Scientist: This site on elongation factor 1-beta mixes exposed backbone, greasy side chains and charged groups. How does an antibody compensate them all for the water it displaces?

The target sequence is: MGEVAVQYKIMPDPDIEVNVDDLMNLLQNLDESLGKVHNVEKKPLAFGLMFIELHAVIEDAEGLIDKFEAEMSSIEGVGEIEVLGMGRLL

The starting Fv is: VH: QVQLVQSGAEVKKPGASVKVSCKASGYTFTTYEMNWMRQAPGQGLEWMGWIITVFGKATYADKFQGRVTFTLDTSISTAYMELSRLRSDDTAVYYCARASPLPNYTVFTFDIWGQGTLVTVSS VL: DVVMTQSPLSLPVTLGQPASISCRSSQSLLYSNGKNYLHWYLQKPGQSPQLLIYLVSNRFSGVPDRFSGSGSGTDFTLKISRVEAEDVGVYYCMQNLQVPETFGQGTKLEIK

Backbone model:
């Protein structure tokens, strides 16, 4: 099976005032045609600042990972997106 | 500078277990999948399974299901392979290898290998 | 399981001459993304395997351009245009389209 599990670290955009819980809801409800969001967690960074960890499962098809990341980046209030790790699902 | 360093050779009796360590350095351990292969003396390579290091989720070849366990200690960037109920045909050099997805593809090729660990099973 | 069959298993070659290694899979390695999940590794004497070519024809970083790969579906070939002494070792084809991931038996390249 050509699927890949990816763990993302997503920072809120520092230039946009947005509720992190609202971002989490938008991310959880992304269109599943690009990739499936399994888990979205709010994590402390330091001194009350928060970031989002997101677990996605994406088909191993040309460009789908890039498109999924672009879809997340398109959400107002989403800043830097970092891949924390990935690996194959059977 | 990127390397995988495995534990030393082991001699075991049939029925025992062995645990081989694989310590990563020079890269972020949890970014890449870790795979395990073995090579019996004078024979080819055999894939045993992988573990997704960021999630700790293992996949085992059916042949080894029930006898092999992959674990991690991310605090020391180390992966482990434990094989139980050893028999003489488990004698082999065991390798860990990092699987790196290539740009624009999610193909996982083994770009860095450990030096290998000889496990000898004899009565 | 996908069976990978290499030929020849032993390949003595004169320095400077070409070499060719065949690999056949019992099932197609072509995935729906148009790629064939076939890779080549070299295990030099006394060393761990090292990645040589991935996805049929792409040379891994640092691999000389005298190495080339071709093929599709179930039939694949590794070629060395001019064999050098450092090319001695065992060559393995490998598929990772299906679990279990499988290697060919190996082709031992020697200088005669």
């Amino acid at each position: 099976m050509g699927e890949v599990a990816v763990q993302y670290k997503i920072m809120p955009d520092p230039d946009i005032e947005v509720n992190v819980d609202d971002l989490m809801n938008l991310l959880q409800n992304l269109d599943e045609s690009l990739g499936k969001v399994h888990n979205v967690e709010k994590k402390p960074l330091a001194f009350g600042l928060m970031f989002i960890e997101l677990h996605a499962v994406i088909e191993d098809a040309e460009g789908l990972i890039d498109k999924f990341e672009a879809e997340m980046s398109s959400i107002e209030g989403v800043g830097e997106i970092e891949v924390l790790g990935m690996g194959r699902l059977l | 500078q990127v390397q995988l360093v495995q534990s030393g050779a082991e001699v075991k009796k049939p029925g025992a277990s062995v645990k081989v360590s694989c310590k990563a350095s020079g890269y972020t351990f949890t970014t890449y999948e870790m795979n395990w292969m073995r090579q019996a003396p004078g024979q080819g390579l055999e894939w045993m399974g992988w573990i997704i290091t960021v999630f700790g989720k293992a996949t085992y070849a059916d042949k080894f299901q029930g006898r092999v366990t992959f674990t991690l200690d991310t605090s020391i960037s180390t992966a482990y392979m434990e094989l139980s109920r050893l028999r003489s045909d488990d004698t082999a050099v065991y390798y860990c290898a990092r699987a790196s997805p290539l740009p624009n593809y999610t193909v996982f090729t083994f770009d860095i290998w450990g030096q290998g660990t000889l496990v000898t099973v004899s009565s | 399981d996908v069976v990978m069959t290499q030929s020849p298993l032993s390949l003595p070659v004169t320095l400077g001459q070409p070499a060719s290694i065949s690999c056949r899979s019992s099932q197609s390695l072509l995935y729906s993304n148009g790629k064939n999940y076939l890779h080549w590794y070299l295990q030099k004497p006394g060393q761990s395997p090292q990645l040589l070519i991935y996805l049929v024809s792409n040379r891994f970083s640092g691999v000389p351009d005298r190495f080339s790969g071709s093929g599709s579906g179930t039939d694949f070939t590794l070629k060395i245009s001019r064999v050098e002494a450092e090319d001695v070792g065992v060559y393995y084809c490998m598929q990772n389209l299906q679990v279990p991931e499988t290697f060919g038996q190996g082709t031992k390249l020697e200088i005669k």

Colleague: The structures and outcomes here are computed predictions, so real binding may differ. Numbering is sequential along each chain. Binder residues carry HC or LC, for heavy or light chain, and unprefixed residues are the target's. Initially, the HC loops cover the target's last strand and tail, from Gly85 to Leu90, with help from CDR-L3.

Scientist: What is the expected binding outcome of HC F108P/LC Y31K?

Colleague: Probably greatly diminished binding. HC Phe108 in CDR-H3 lies against Val4, Met86, Gly87 and Arg88, whereas proline makes no lasting contact. The backbone hydrogen bond from HC Thr31 to Met86 also goes. In CDR-L1, LC Lys31 turns a faint contact with Asp60 into a salt bridge, apparently too little compensation.

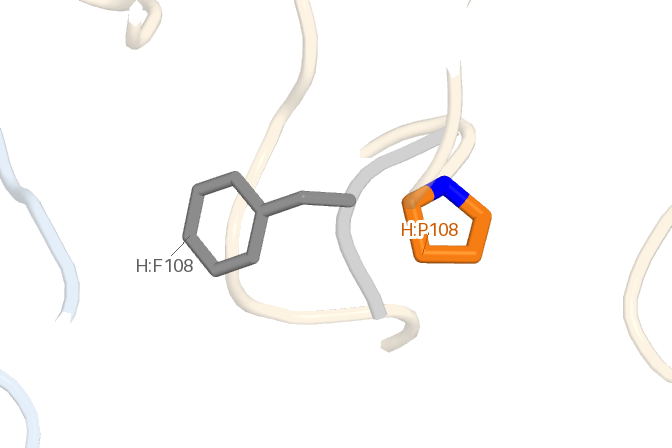
HC F108P, with the old binder laid onto the new pose and no target residue near enough to draw; close-ups show old side chains gray, new ones orange and target residues blue. Here and below, any dashes link polar atoms that lie close in one sampled model; a bond that most other predictions lack is treated as absent in the text.

Scientist: Would HC E33R/F108M be predicted to mature affinity?

Colleague: No, predicted affinity erodes sharply. HC Glu33 in CDR-H1 normally forms a salt bridge with Arg88 and hydrogen-bonds to its backbone. The variant cannot be placed reliably, so repulsion between the arginines is only an inference, and losing the aromatic ring may contribute.

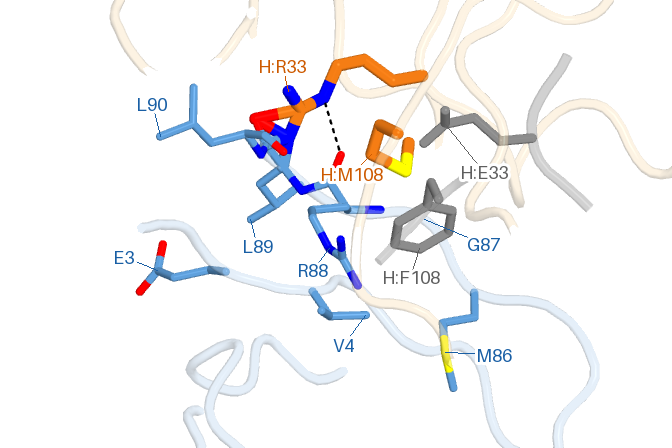
HC E33R/F108M, with target residues including Val4, Met86, Gly87 and Arg88.

Scientist: Is LC K35N likely to gain or lose affinity?

Colleague: It is predicted to gain, and becomes the working design. The CDR-L1 lysine has no stable target contact, and asparagine only grazes Glu62, so the contacts hardly explain the improvement.

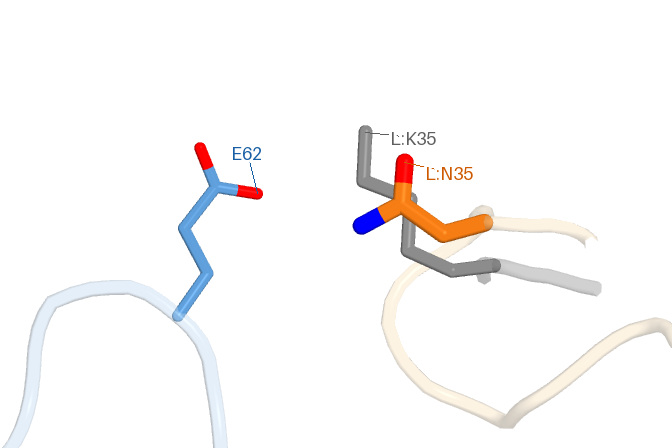
LC K35N, with target Glu62.

Scientist: Is HC T30K predicted to bind less well than the working design?

Colleague: Yes, far less well. Either side chain at this CDR-H1 position merely brushes Leu84, Gly85 and Met86, leaving the loss unexplained.

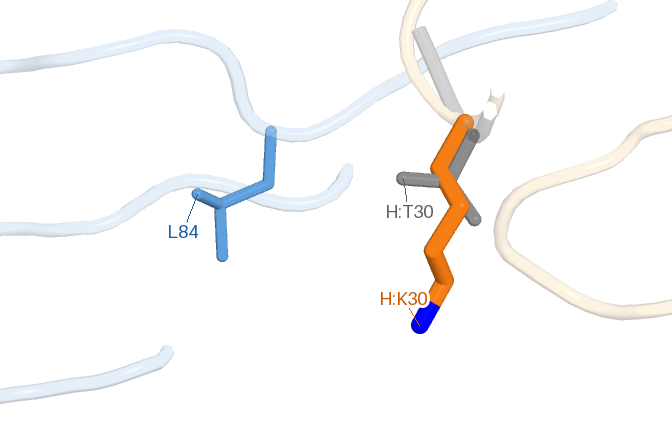
HC T30K, with target Leu84.

Scientist: What is the expected outcome of HC T31K, next door?

Colleague: Probably unchanged binding, so the working design keeps threonine. Both residues hydrogen-bond to Met86 backbone to backbone, which plausibly makes the side chain less important.

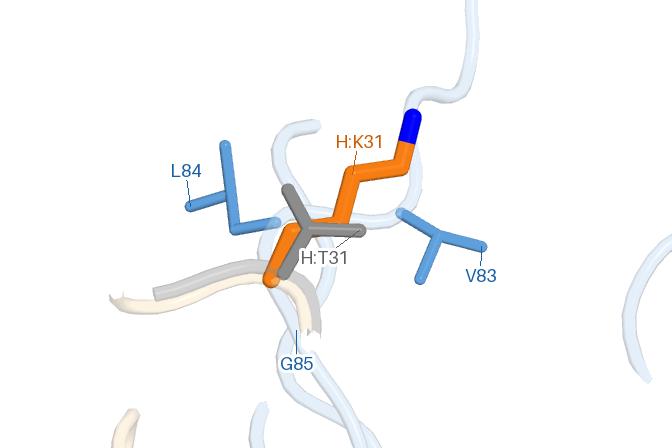
HC T31K, with target Val83, Leu84 and Gly85.

Scientist: Would HC N104K count as affinity-maturing?

Colleague: No, predicted affinity stays about flat, and it is not kept. The CDR-H3 asparagine skims Asp66, while lysine forms salt bridges with Asp66 and Glu69. Their attraction may only just repay the cost of shedding water and immobilizing a flexible side chain.

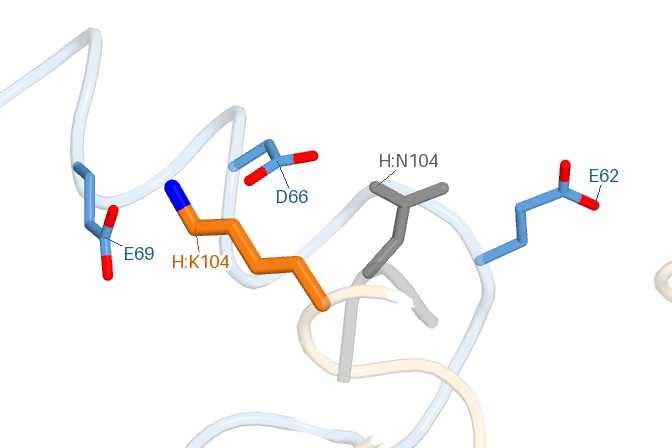
HC N104K, with target Glu62, Asp66 and Glu69.

Scientist: Assess whether HC T53I/A58T is likely to gain or lose affinity.

Colleague: A gain is predicted, and both substitutions carry forward. Neither CDR-H2 position holds the target before or after. Elsewhere, HC Tyr32 settles against Met86 and HC Glu33 against Gly87 and Arg88, while HC Phe55 leaves Val6. That suggests an indirect adjustment of the loops, which cannot be assigned to either substitution alone.

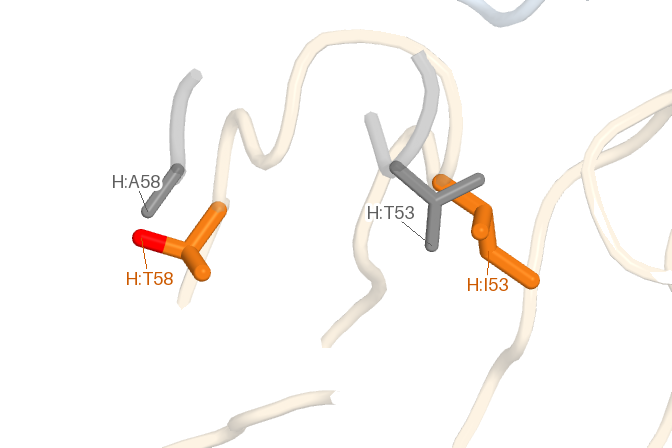
HC T53I/A58T, with no target residue near enough to draw.

Scientist: Does HC I52S/T106V bind less well in the predictions?

Colleague: Yes, much less well. HC Ile52 in CDR-H2 covers Met86 and Gly87, which the small, polar serine scarcely reaches. HC Val106 in CDR-H3 meets Glu62 as threonine does. Despite some new contacts elsewhere, HC Trp50 loses its hydrogen bond to the Arg88 backbone. Poorer coverage of the strand is a plausible cause, though the substitutions are not separated.

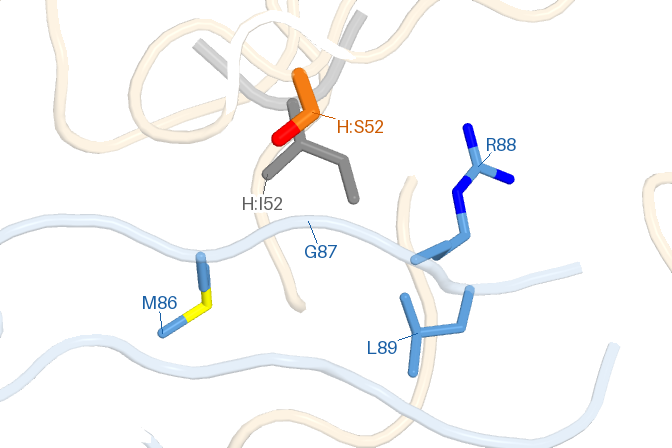
HC I52S, with target Met86, Gly87, Arg88 and Leu89.

Scientist: What should we expect from HC E33K?

Colleague: Binding is predicted to fall steeply. Glutamate rests against Gly87 and engages both the charge and backbone of Arg88, whereas the lysine variant has no trustworthy placement. As with arginine earlier, a positive charge probably suits this neighbor poorly, and here it is the only substitution.

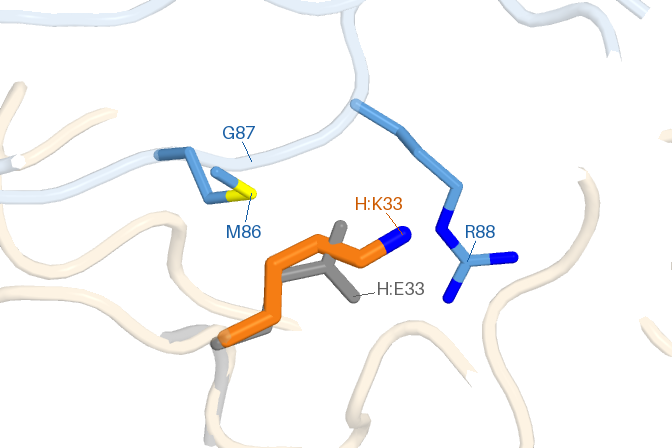
HC E33K laid onto the earlier design's pose, with target Met86, Gly87 and Arg88.

Scientist: Would HC T31K/W50M/P101R/V107G be considered affinity-maturing?

Colleague: Yes, predicted affinity matures, and this becomes the working design. In CDR-H2, HC Met50 gives up tryptophan's contact and hydrogen bond with Arg88 to lie against Leu90, joined by framework HC Trp47. In CDR-H3, HC Arg101 keeps proline's Met86 contact and also reaches Ile65, although HC Tyr105 leaves both and HC Tyr32 leaves Met86. HC Lys31 retains the backbone bond, and HC position 107 stays disengaged. Better burial of Leu90 may help, but this variant cannot apportion credit.

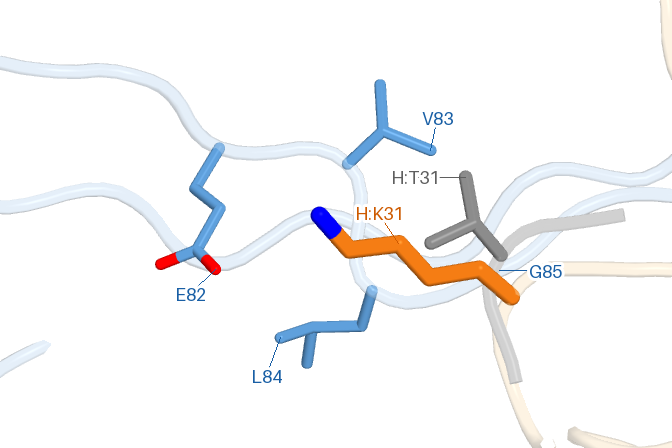
HC T31K, with target Glu82, Val83, Leu84 and Gly85.

Scientist: Is HC E33Y/LC E101D likely to gain or lose affinity?

Colleague: A large loss is predicted. Tyrosine still lies against Gly87 and Arg88 but lacks glutamate's salt bridge and hydrogen bond. In CDR-L3, the shorter LC Asp101 preserves its own bridge to Arg88. I suspect the missing HC carboxylate, though HC Trp47 and HC Met50 also lose Leu90. New bonds to Asp60 do not rescue it.

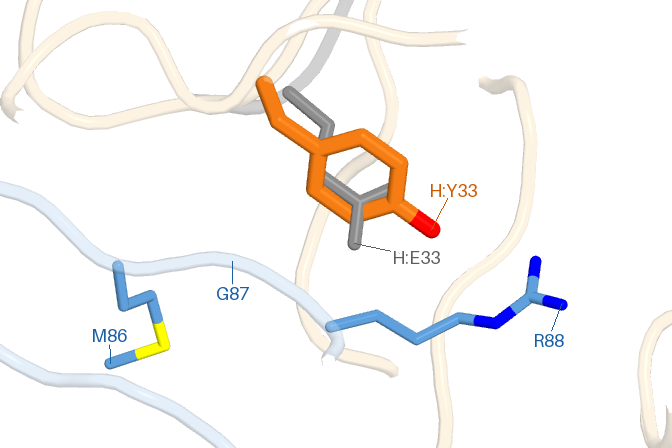
HC E33Y, with target Met86, Gly87 and Arg88.

Scientist: Is HC R101V/F108D modelled to bind less well than the working design?

Colleague: Yes, by a wide margin. Valine keeps Met86 but loses Ile65. Aspartate forms a salt bridge with Arg88 while abandoning the ring's contacts with Val4, Met86 and Gly87, and HC Glu33 loses its own bridge. The variant seems to exchange one ion pair for another while sacrificing hydrophobic cover.

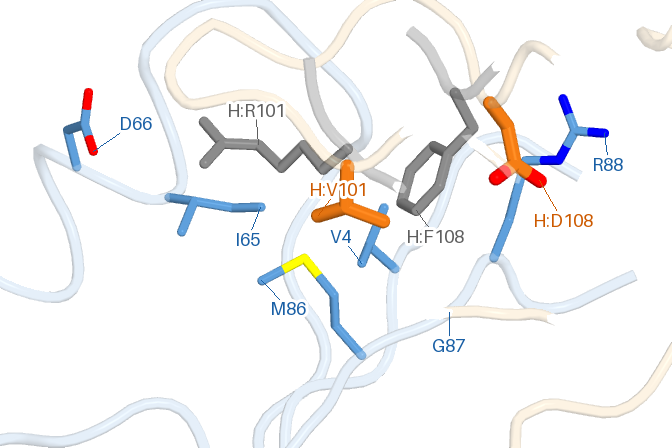
HC R101V/F108D, with target residues including Val4, Ile65, Met86 and Arg88.

Scientist: What is the expected binding outcome of LC E101W?

Colleague: Probably diminished binding. Tryptophan leans against Arg88 and Leu90, but the original salt bridge to Arg88 disappears, as does the one from HC Glu33. Added surface apparently cannot replace charge pairing here.

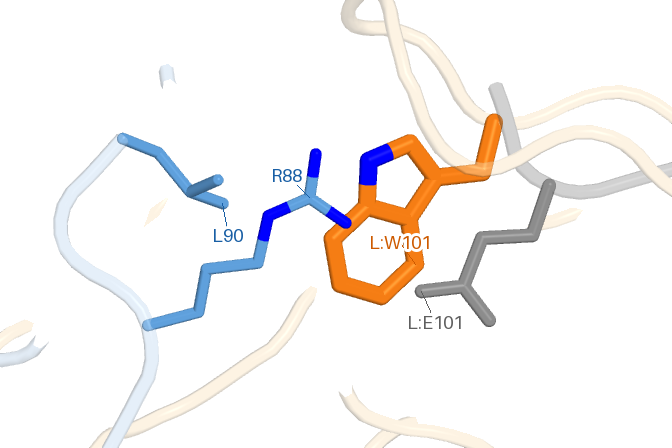
LC E101W, with target Arg88 and Leu90.

Scientist: Would HC I52W/F108W mature affinity?

Colleague: No, computed affinity erodes severely. HC Trp52 keeps Gly87 and adds Ala5 and Leu89, while HC Trp108 retains phenylalanine's partners and hydrogen-bonds to Asp60. However, HC Val54 loses Gln7, and HC Phe55 loses Ala5 and Val6. The larger rings may push the CDR-H2 tip off the target's first strand.

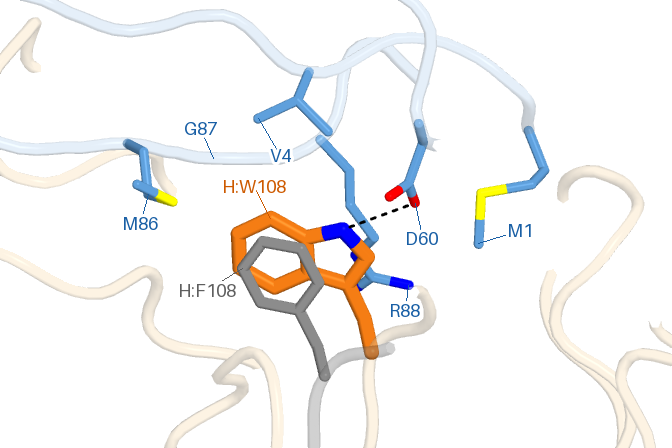
HC F108W, with target residues including Val4, Asp60, Met86 and Arg88.

Scientist: Is the reversion HC M50W likely to gain or lose affinity?

Colleague: It is expected to lose. Tryptophan recovers its contact with Arg88 and the hydrogen bond to that backbone, but both it and HC Trp47 let go of Leu90. This isolates a benefit of methionine in the working design, perhaps because its flexible, nonpolar chain accommodates the leucine better.

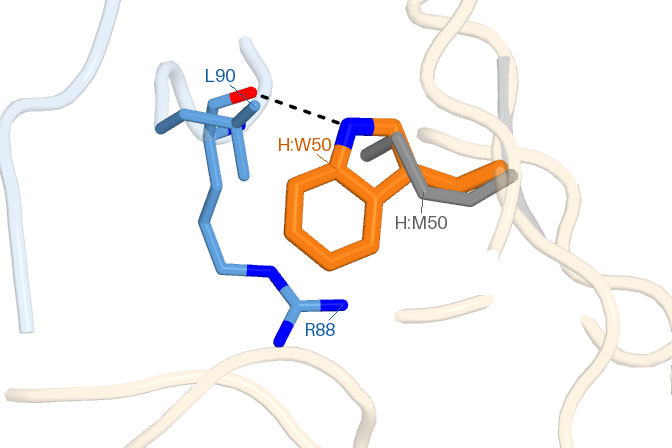
HC M50W, with target Arg88 and Leu90.

Scientist: Is HC N35S/F110Y with LC L97R/V99D predicted to bind less well?

Colleague: Yes, far less well. The HC positions, in CDR-H1 and CDR-H3, only graze Arg88 either way. In CDR-L3, LC Arg97 loses leucine's close contact and backbone hydrogen bond with Met1, and LC Asp99 loses valine's hold on Leu90. Charges facing these nonpolar side chains are plausible culprits, though neither is isolated.

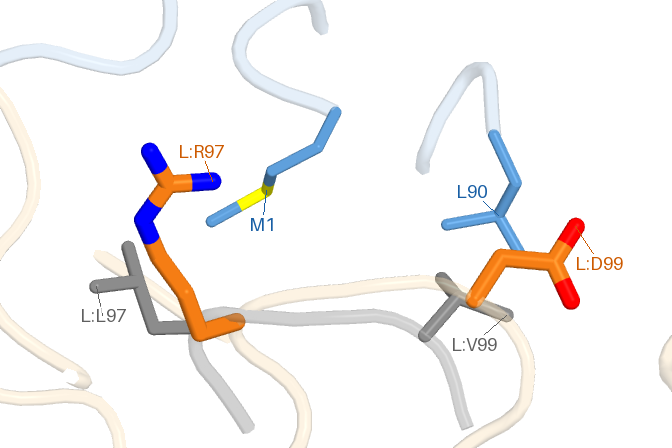
LC L97R/V99D, with target Met1 and Leu90.

Scientist: Which design is best overall?

Colleague: The one carrying HC T31K/W50M/T53I/A58T/P101R/V107G and LC K35N. It is predicted to bind far better than the start, with a confidently modelled interface.

Its sequence is: VH: QVQLVQSGAEVKKPGASVKVSCKASGYTFTKYEMNWMRQAPGQGLEWMGMIIIVFGKTTYADKFQGRVTFTLDTSISTAYMELSRLRSDDTAVYYCARASRLPNYTGFTFDIWGQGTLVTVSS VL: DVVMTQSPLSLPVTLGQPASISCRSSQSLLYSNGNNYLHWYLQKPGQSPQLLIYLVSNRFSGVPDRFSGSGSGTDFTLKISRVEAEDVGVYYCMQNLQVPETFGQGTKLEIK

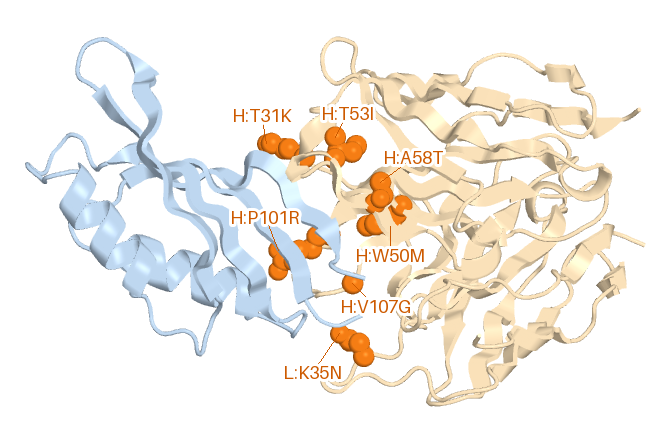
The whole final complex, with the target pale blue, the binder pale orange and side chains that differ from the start as orange spheres.

Scientist: So what does this target want from a binder?

Colleague: The predictions favor acidic partners for Arg88, at HC Glu33 and LC Glu101, surrounded by well-fitted nonpolar side chains. HC Phe108 covers Val4 and Met86 through Arg88, HC Ile52 covers Gly87, and HC Val54 and HC Phe55 hold the first strand. HC Trp47, HC Met50 and LC Val99 gather around Leu90, LC Leu97 holds Met1, and the long HC Arg101 spans Ile65 and Met86. HC position 31 bonds through its backbone and accepts threonine or lysine.

They disfavor removing either acid, placing lysine at HC position 30, and variants that shrink or enlarge HC Ile52 and HC Phe108 or charge the nonpolar CDR-L3 contacts. An extra salt bridge or hydrogen bond is no assurance of better predicted binding, especially when it costs an existing hydrophobic fit.